# A minibinder at the edge of a Streptomyces peptidase inhibitor

The starting design was an 87-residue minibinder set against a peptidase inhibitor family I36 protein from an unclassified Streptomyces.

Target sequence: MGRSSLYRDDDFRGGQVSLTNSVTGITHLSNYGFNDEADSFYNNHNKDAAWYTDANYNGRRVCMHSLSSNRSFSFQDSDEASSTRKLSSATSC

Starting design: NKKRRNRTLPIAIPNPNTGGALAQFTVRITARTAAEAERELQAAVDRHLPGARVRAEPLGPDRVLIIIFAPGSDDELIVISRDFGDD

Folding the sequences together gives this model.
């Protein structure tokens, strides 16, 4: 339905990478030149998603709650995302 | 500090079933408009994933949203955006 998007800069600016109806996960954000670049998200999808500090959904998980956004990642989270995926009900936030 | 003049765009067209890539390549985009970027990207995509369609939409004066669809389908396999290069 909607997209779950990570953005390079604050306030949904700069480059972006999105999860879509067909693309439920990205194991390596580096495949888009987007590794360790995310600084905001907008989850315009009615299911939870998450990003992770390491590739292949490893490392620390940060939730992107359904229909939510974060305009500016914290200092700890800034420039850390390496993979991202939609969550199931079993792994939801 | 995250601003960079970068005319290259890495593209990894994912396999929605596995999360790996159906195609992976880099394209150099020289366009300053969404319409021109669409044509440049479509030419590159045609070589690497025949049948896939590219749509490029402006996101204000300096940015473009790029959507690549699966061959013969409206399934969105890539949704990314980037700034146009500075000159």
């Amino acid at each position: 339905m909607g997209r779950s998007s990570l953005y390079r800069d604050d306030d949904f600016r700069g480059g972006q990478v999105s999860l879509t109806n067909s693309v439920t996960g990205i194991t390596h954000l580096s495949n888009y030149g987007f590794n360790d670049e995310a600084d905001s998200f907008y989850n315009n999808h009615n299911k939870d998603a998450a990003w992770y500090t390491d590739a292949n959904y490893n490392g620390r998980r940060v939730c992107m709650h359904s229909l939510s956004s974060n305009r500016s990642f914290s200092f700890q989270d800034s420039d850390e995302a390496s993979s991202t995926r939609k969550l199931s009900s079993a792994t939801s936030c | 500090n995250k601003k960079r003049r970068n005319r290259t765009l890495p593209i990894a067209i994912p396999n929605p079933n596995t999360g790996g890539a159906l195609a992976q390549f880099t394209v150099r985009i020289t366009a300053r408009t969404a319409a021109e970027a669409e044509r440049e990207l479509q030419a590159a995509v045609d070589r690497h994933l025949p049948g896939a369609r590219v749509r490029a939409e402006p996101l204000g004066p300096d940015r473009v949203l790029i959507i690549i669809f699966a061959p013969g389908s409206d399934d969105e396999l890539i949704v990314i955006s980037r700034d146009f290069g500075d000159d």

The binding effects described here, like the structures behind them, were computed rather than measured.

The binder's fifth strand lay alongside the target's Gln16–Ser18 strand, paired through the backbones of binder Val79 and Ser81. Its first strand set Pro10 and Ala12 against the target's short helix around Asn31 and Tyr32, and Pro14 against target Val23. Binder Lys2, Glu76 and Asp83 formed salt bridges with target Asp79, Arg3 and Arg8, respectively.

Each round made one replacement in the template, meaning the best design up to that point.

## The binder's sheet and nearby loops

In round 1, Gly60→Asp was predicted to outperform the starting design by a wide margin. Neither residue at this third-strand position held a lasting contact with the target. Elsewhere, binder Ile11 gained a backbone hydrogen bond with target Asn31, Ala12 met target Tyr32, and Pro16 met target Val23, while Lys2 stopped resting against target Arg8. The effect was presumably indirect, perhaps through a firmer binder fold. This variant became the template.

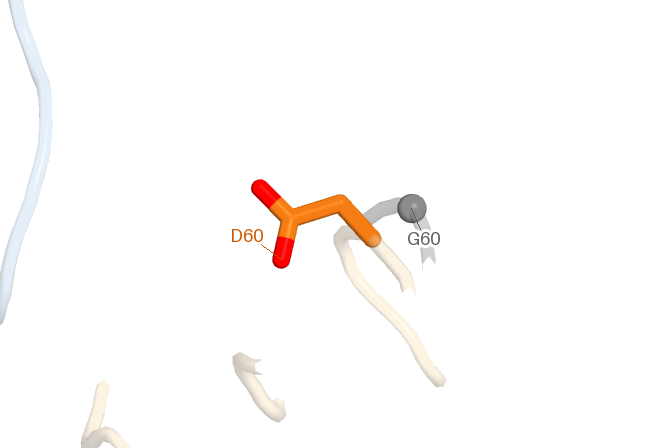
Gly60→Asp, with no target residue near enough to draw; close-ups show the old side chain in gray, the new in orange and target residues in blue. Only one of the repeated predictions is pictured each time, with dashes for its possible hydrogen bonds; a bond that most other predictions lack is treated as absent in the text.

For Arg63→Leu in round 2, the model expected binding to fall sharply. From the fourth strand, arginine had hydrogen-bonded to the backbone of target Phe12 and Gly14. Leucine still touched Gly14 but could not make those bonds, and the binder's first strand lost contacts too. A hydrophobic group may be a poor neighbour for this loop's polar backbone.

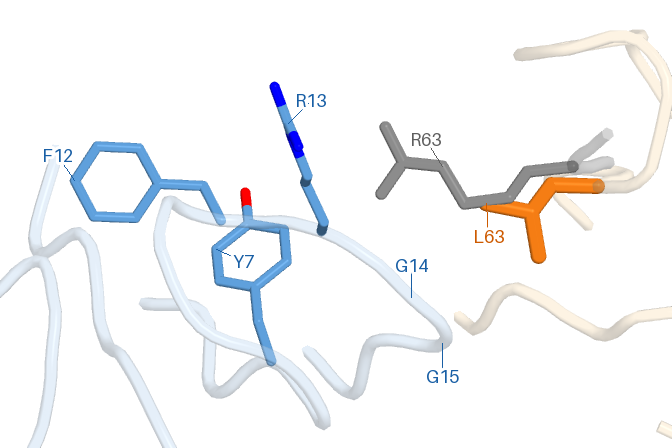
Arg63→Leu beside target Phe12, Arg13 and Gly14.

With Arg82→Lys in round 3, predicted affinity stayed about level. Both fifth-strand side chains hydrogen-bonded to the backbone of target Tyr32. Lysine avoided arginine's close approach to the like charge of target Arg8, without evident benefit, and arginine stayed.

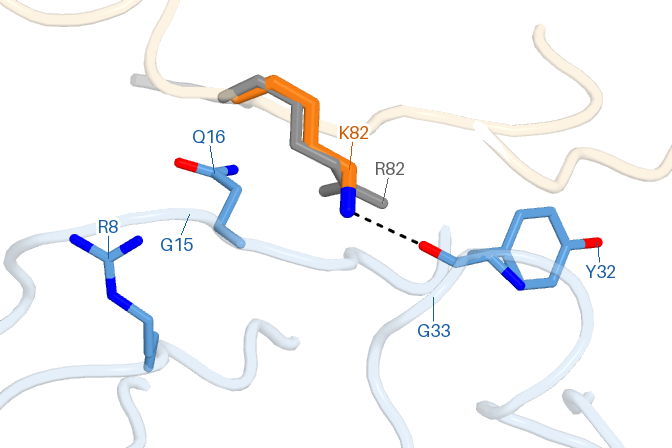
Arg82→Lys near target Arg8 and Tyr32.

Round 4 brought Leu49→Tyr, which was predicted to outperform the template. Neither side chain at this loop position engaged the target consistently, so the contacts did not explain the gain. The template now carried Gly60→Asp + Leu49→Tyr.

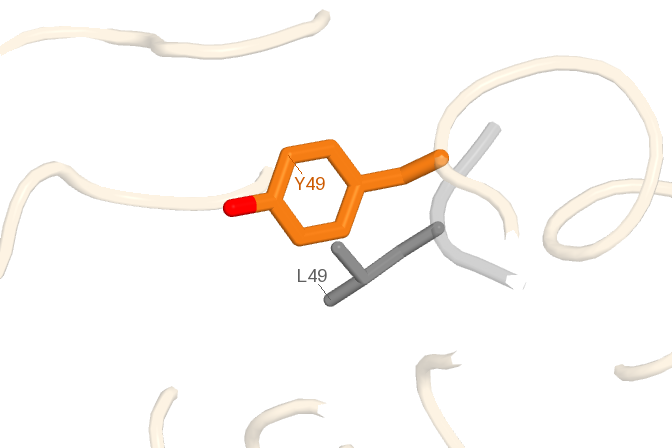
Leu49→Tyr, with no target residue close enough to show.

## Along the target's strand and its flanking loops

For Ile80→Val in round 5, binding was expected to hold. The shorter fifth-strand side chain still lay against target Val17, and binder Ile11 picked up a contact with target Tyr32. Either branched hydrophobic residue seemed sufficient, and isoleucine remained.

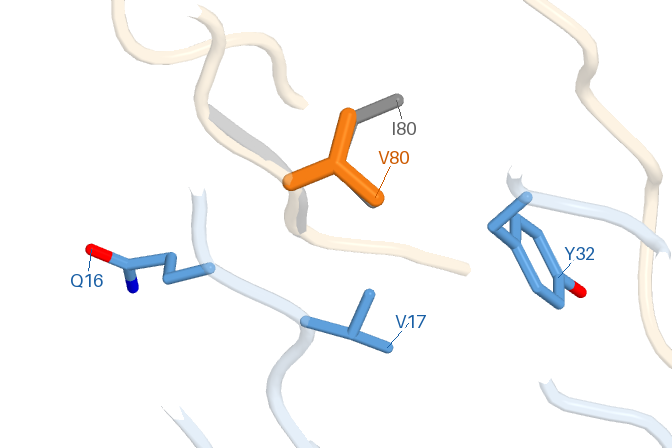
Ile80→Val with target Gln16, Val17 and Tyr32.

In round 6, Glu76→His lowered predicted affinity. Histidine preserved this binder loop's contact and backbone hydrogen bond with target Thr20, but the salt bridge to target Arg3 disappeared. Losing the negative charge was the likely cost, and glutamate stayed.

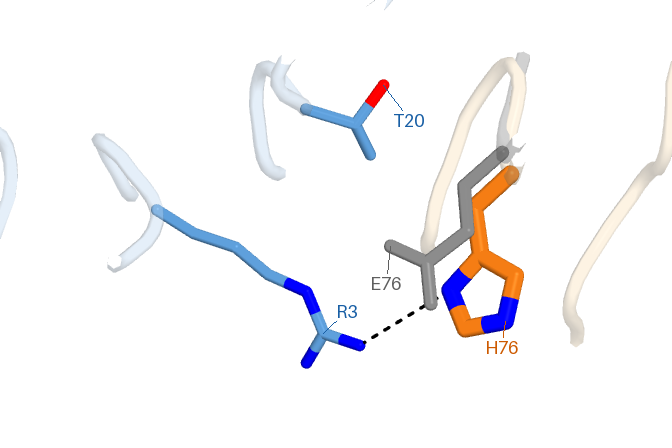
Glu76→His beside target Arg3 and Thr20.

Arg63→Gln, in round 7, roughly matched the template in the predictions and was not adopted. Glutamine only brushed target Gly14 and Gly15, giving up arginine's hydrogen bonds, and binder Ser81 lost its packing against target Gln16. Those hydrogen bonds therefore looked dispensable, which suggested that leucine's earlier penalty came from its hydrophobicity or branched shape.

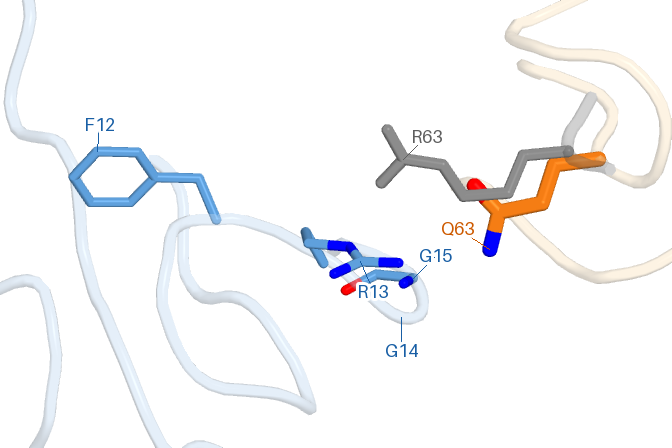
Arg63→Gln near target Phe12, Gly14 and Gly15.

The model expected little change in binding from Leu59→Phe in round 8. Both third-strand side chains merely grazed target Gln16, so the aromatic ring apparently found no useful new surface. Leucine was retained.

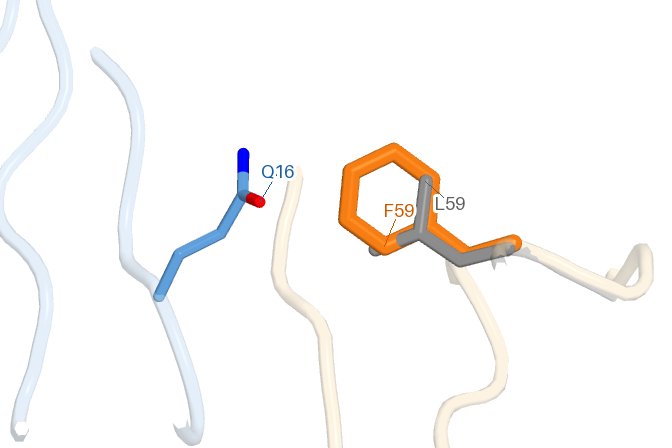
Leu59→Phe near target Gln16.

## Around the target's short helix

With Pro10→Ser in round 9, computed affinity stayed about level. Proline, in the first strand, had covered target Tyr32 and Gly33, whereas serine reached only Tyr32. The Gly33 contact seemed to matter little, and the template was unchanged.

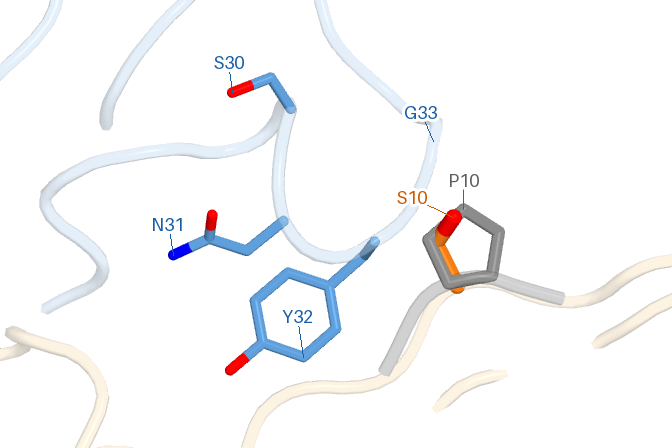
Pro10→Ser against target Tyr32 and Gly33.

Round 10's Ala21→Leu was predicted to underperform the template badly. Both residues at this loop position made only glancing contact with target Asn31. However, binder Ile11 lost its backbone bond to Asn31, and Pro16 left target Val23 and Thr24 for Ser22. The extra bulk probably displaced the loop and the strand before it.

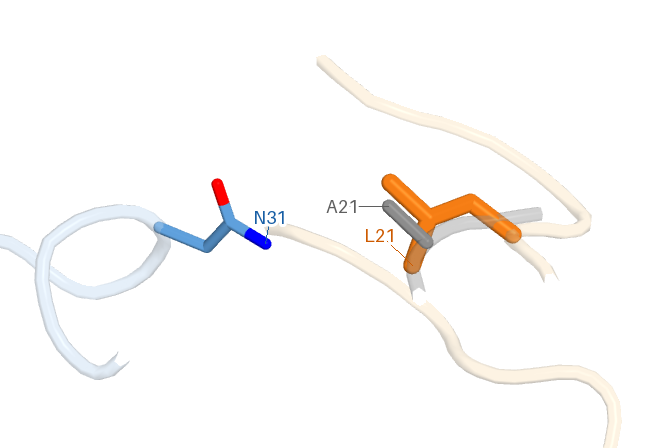
Ala21→Leu near target Asn31.

For Ala12→Gly in round 11, binding was expected to hold. Removing this first-strand methyl group sacrificed packing against target Asn31 and Tyr32, but glycine kept the backbone hydrogen bond to Tyr32 and added one with Asn31. The changes may have offset each other, and alanine stayed.

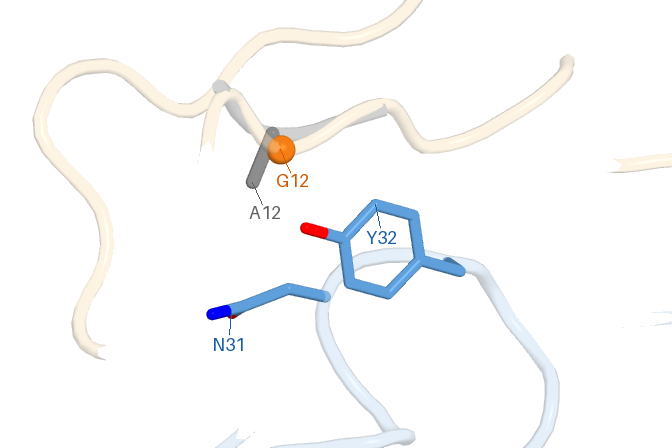
Ala12→Gly beside target Asn31 and Tyr32.

In round 12, Gly19→Leu reduced predicted affinity steeply. The glycine's backbone had hydrogen-bonded with target Thr27, while leucine found no stable contact. Binder Ile11 also lost its bond to target Asn31, and Pro14 and Pro16 both left target Val23. The loop may need glycine's small size or its unusual freedom of backbone angles.

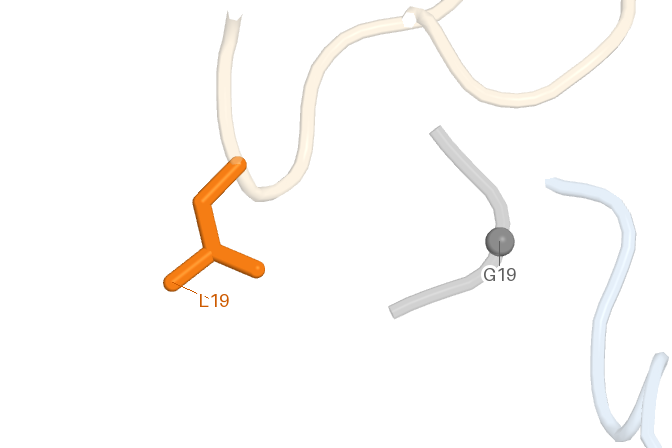
Gly19→Leu, with the old binder superposed on the new pose and no target residue near enough to draw.

Round 13 revisited Arg82→Lys, now with Tyr49 present, and it was again predicted to match the template. This time lysine lost the hydrogen bond to the backbone of target Tyr32 and only skimmed Tyr32 and Gly33. That bond apparently contributed little, and the template kept arginine.

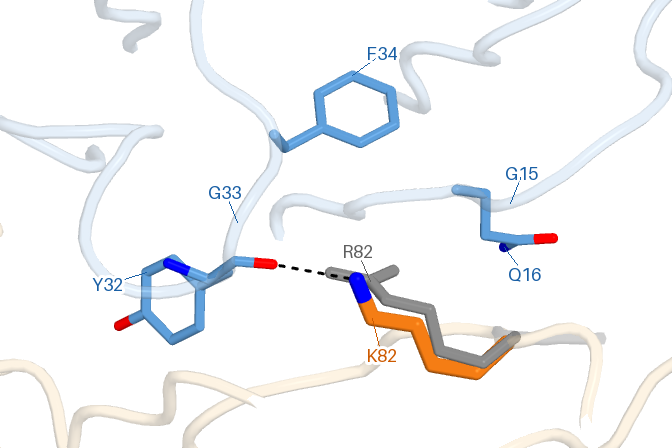
Arg82→Lys near target Tyr32, Gly33 and Phe34.

## The target's Ser22–Tyr32 stretch

For Pro14→Met in round 14, the model expected a large fall in binding. Proline had rested against target Val23, whereas methionine made only faint contact with target Tyr32. Binder Ile11 lost its bond to target Asn31, and Pro16 its hold on target Val23 and Thr24. The rigid ring plausibly set the path from the first strand into the loop.

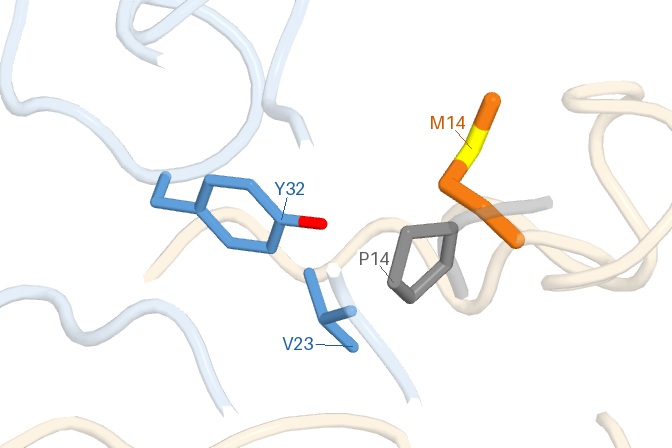
Pro14→Met with target Val23 and Tyr32.

With Ala12→Leu in round 15, predicted affinity dropped far below the template's. Leucine kept alanine's contacts with target Asn31 and Tyr32, and binder Ser81 gained a hydrogen bond to the backbone of target Gly14. Yet Ile11 lost its bond to Asn31, and Pro16 slid from target Val23 and Thr24 to Ser22. Since glycine had been tolerated, leucine probably wedged the surfaces apart.

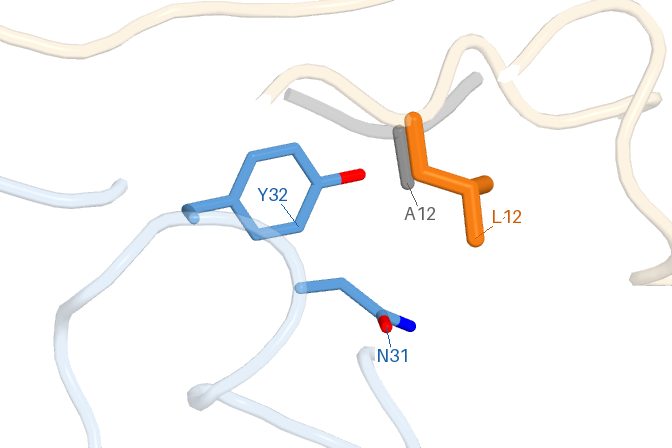
Ala12→Leu against target Asn31 and Tyr32.

In round 16, Asp75→Glu was predicted to perform about as well as the template and was not kept. The longer loop side chain maintained contact with target Ser22 and added a hydrogen bond to it. That bond may have been worth little more than the water it displaced.

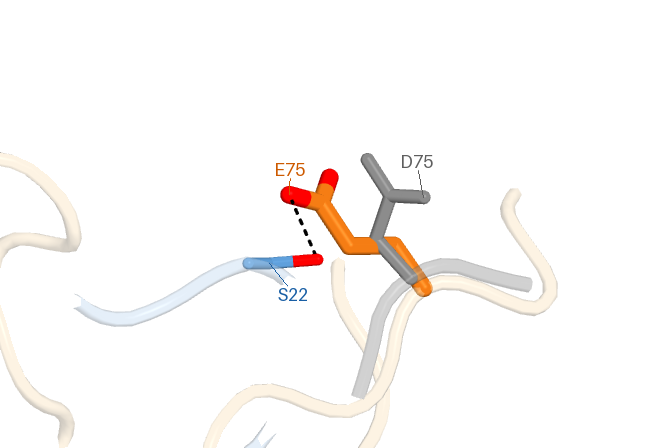
Asp75→Glu beside target Ser22.

## The whole interface

The best design carried Gly60→Asp + Leu49→Tyr. It was predicted to bind far better than the starting design, with a confidently modelled interface, although neither replacement made a persistent contact with the target.

Final design: NKKRRNRTLPIAIPNPNTGGALAQFTVRITARTAAEAERELQAAVDRHYPGARVRAEPLDPDRVLIIIFAPGSDDELIVISRDFGDD

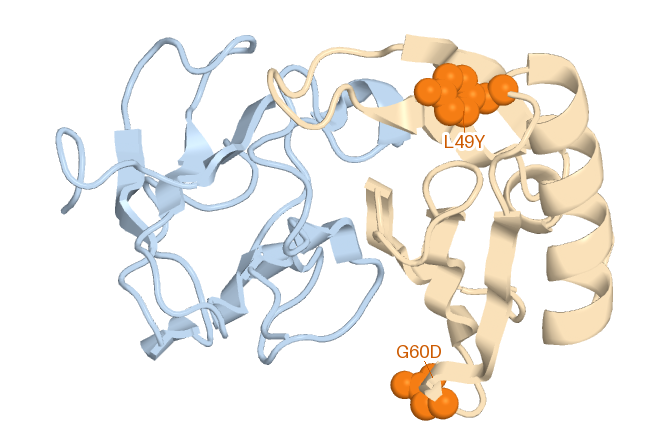
The final complex, with the target in pale blue, the binder in pale orange and the side chains that differ from the start as orange spheres.

The predictions favored a binder that gripped two regions together. One was the target's strand, paired with binder Val79 and Ser81, with isoleucine or valine at binder position 80 against target Val17. Flanking it, they preferred glutamate at position 76 opposite target Arg3, and a polar arginine or glutamine over leucine at 63. The salt bridge from binder Asp83 to target Arg8 was present but untested.

The other was the target's Val23–Tyr32 stretch, which called for a close backbone fit: alanine or glycine at binder position 12, proline at 14, glycine at 19 and alanine at 21. Larger hydrophobic side chains at these four sites were the thing to avoid. Every large predicted loss included the bond from binder Ile11 to target Asn31 and the contact between binder Pro16 and target Val23. Binder positions 10, 59, 75 and 82 tolerated the alternatives tried, while away from the interface the predictions favored Asp60 and Tyr49.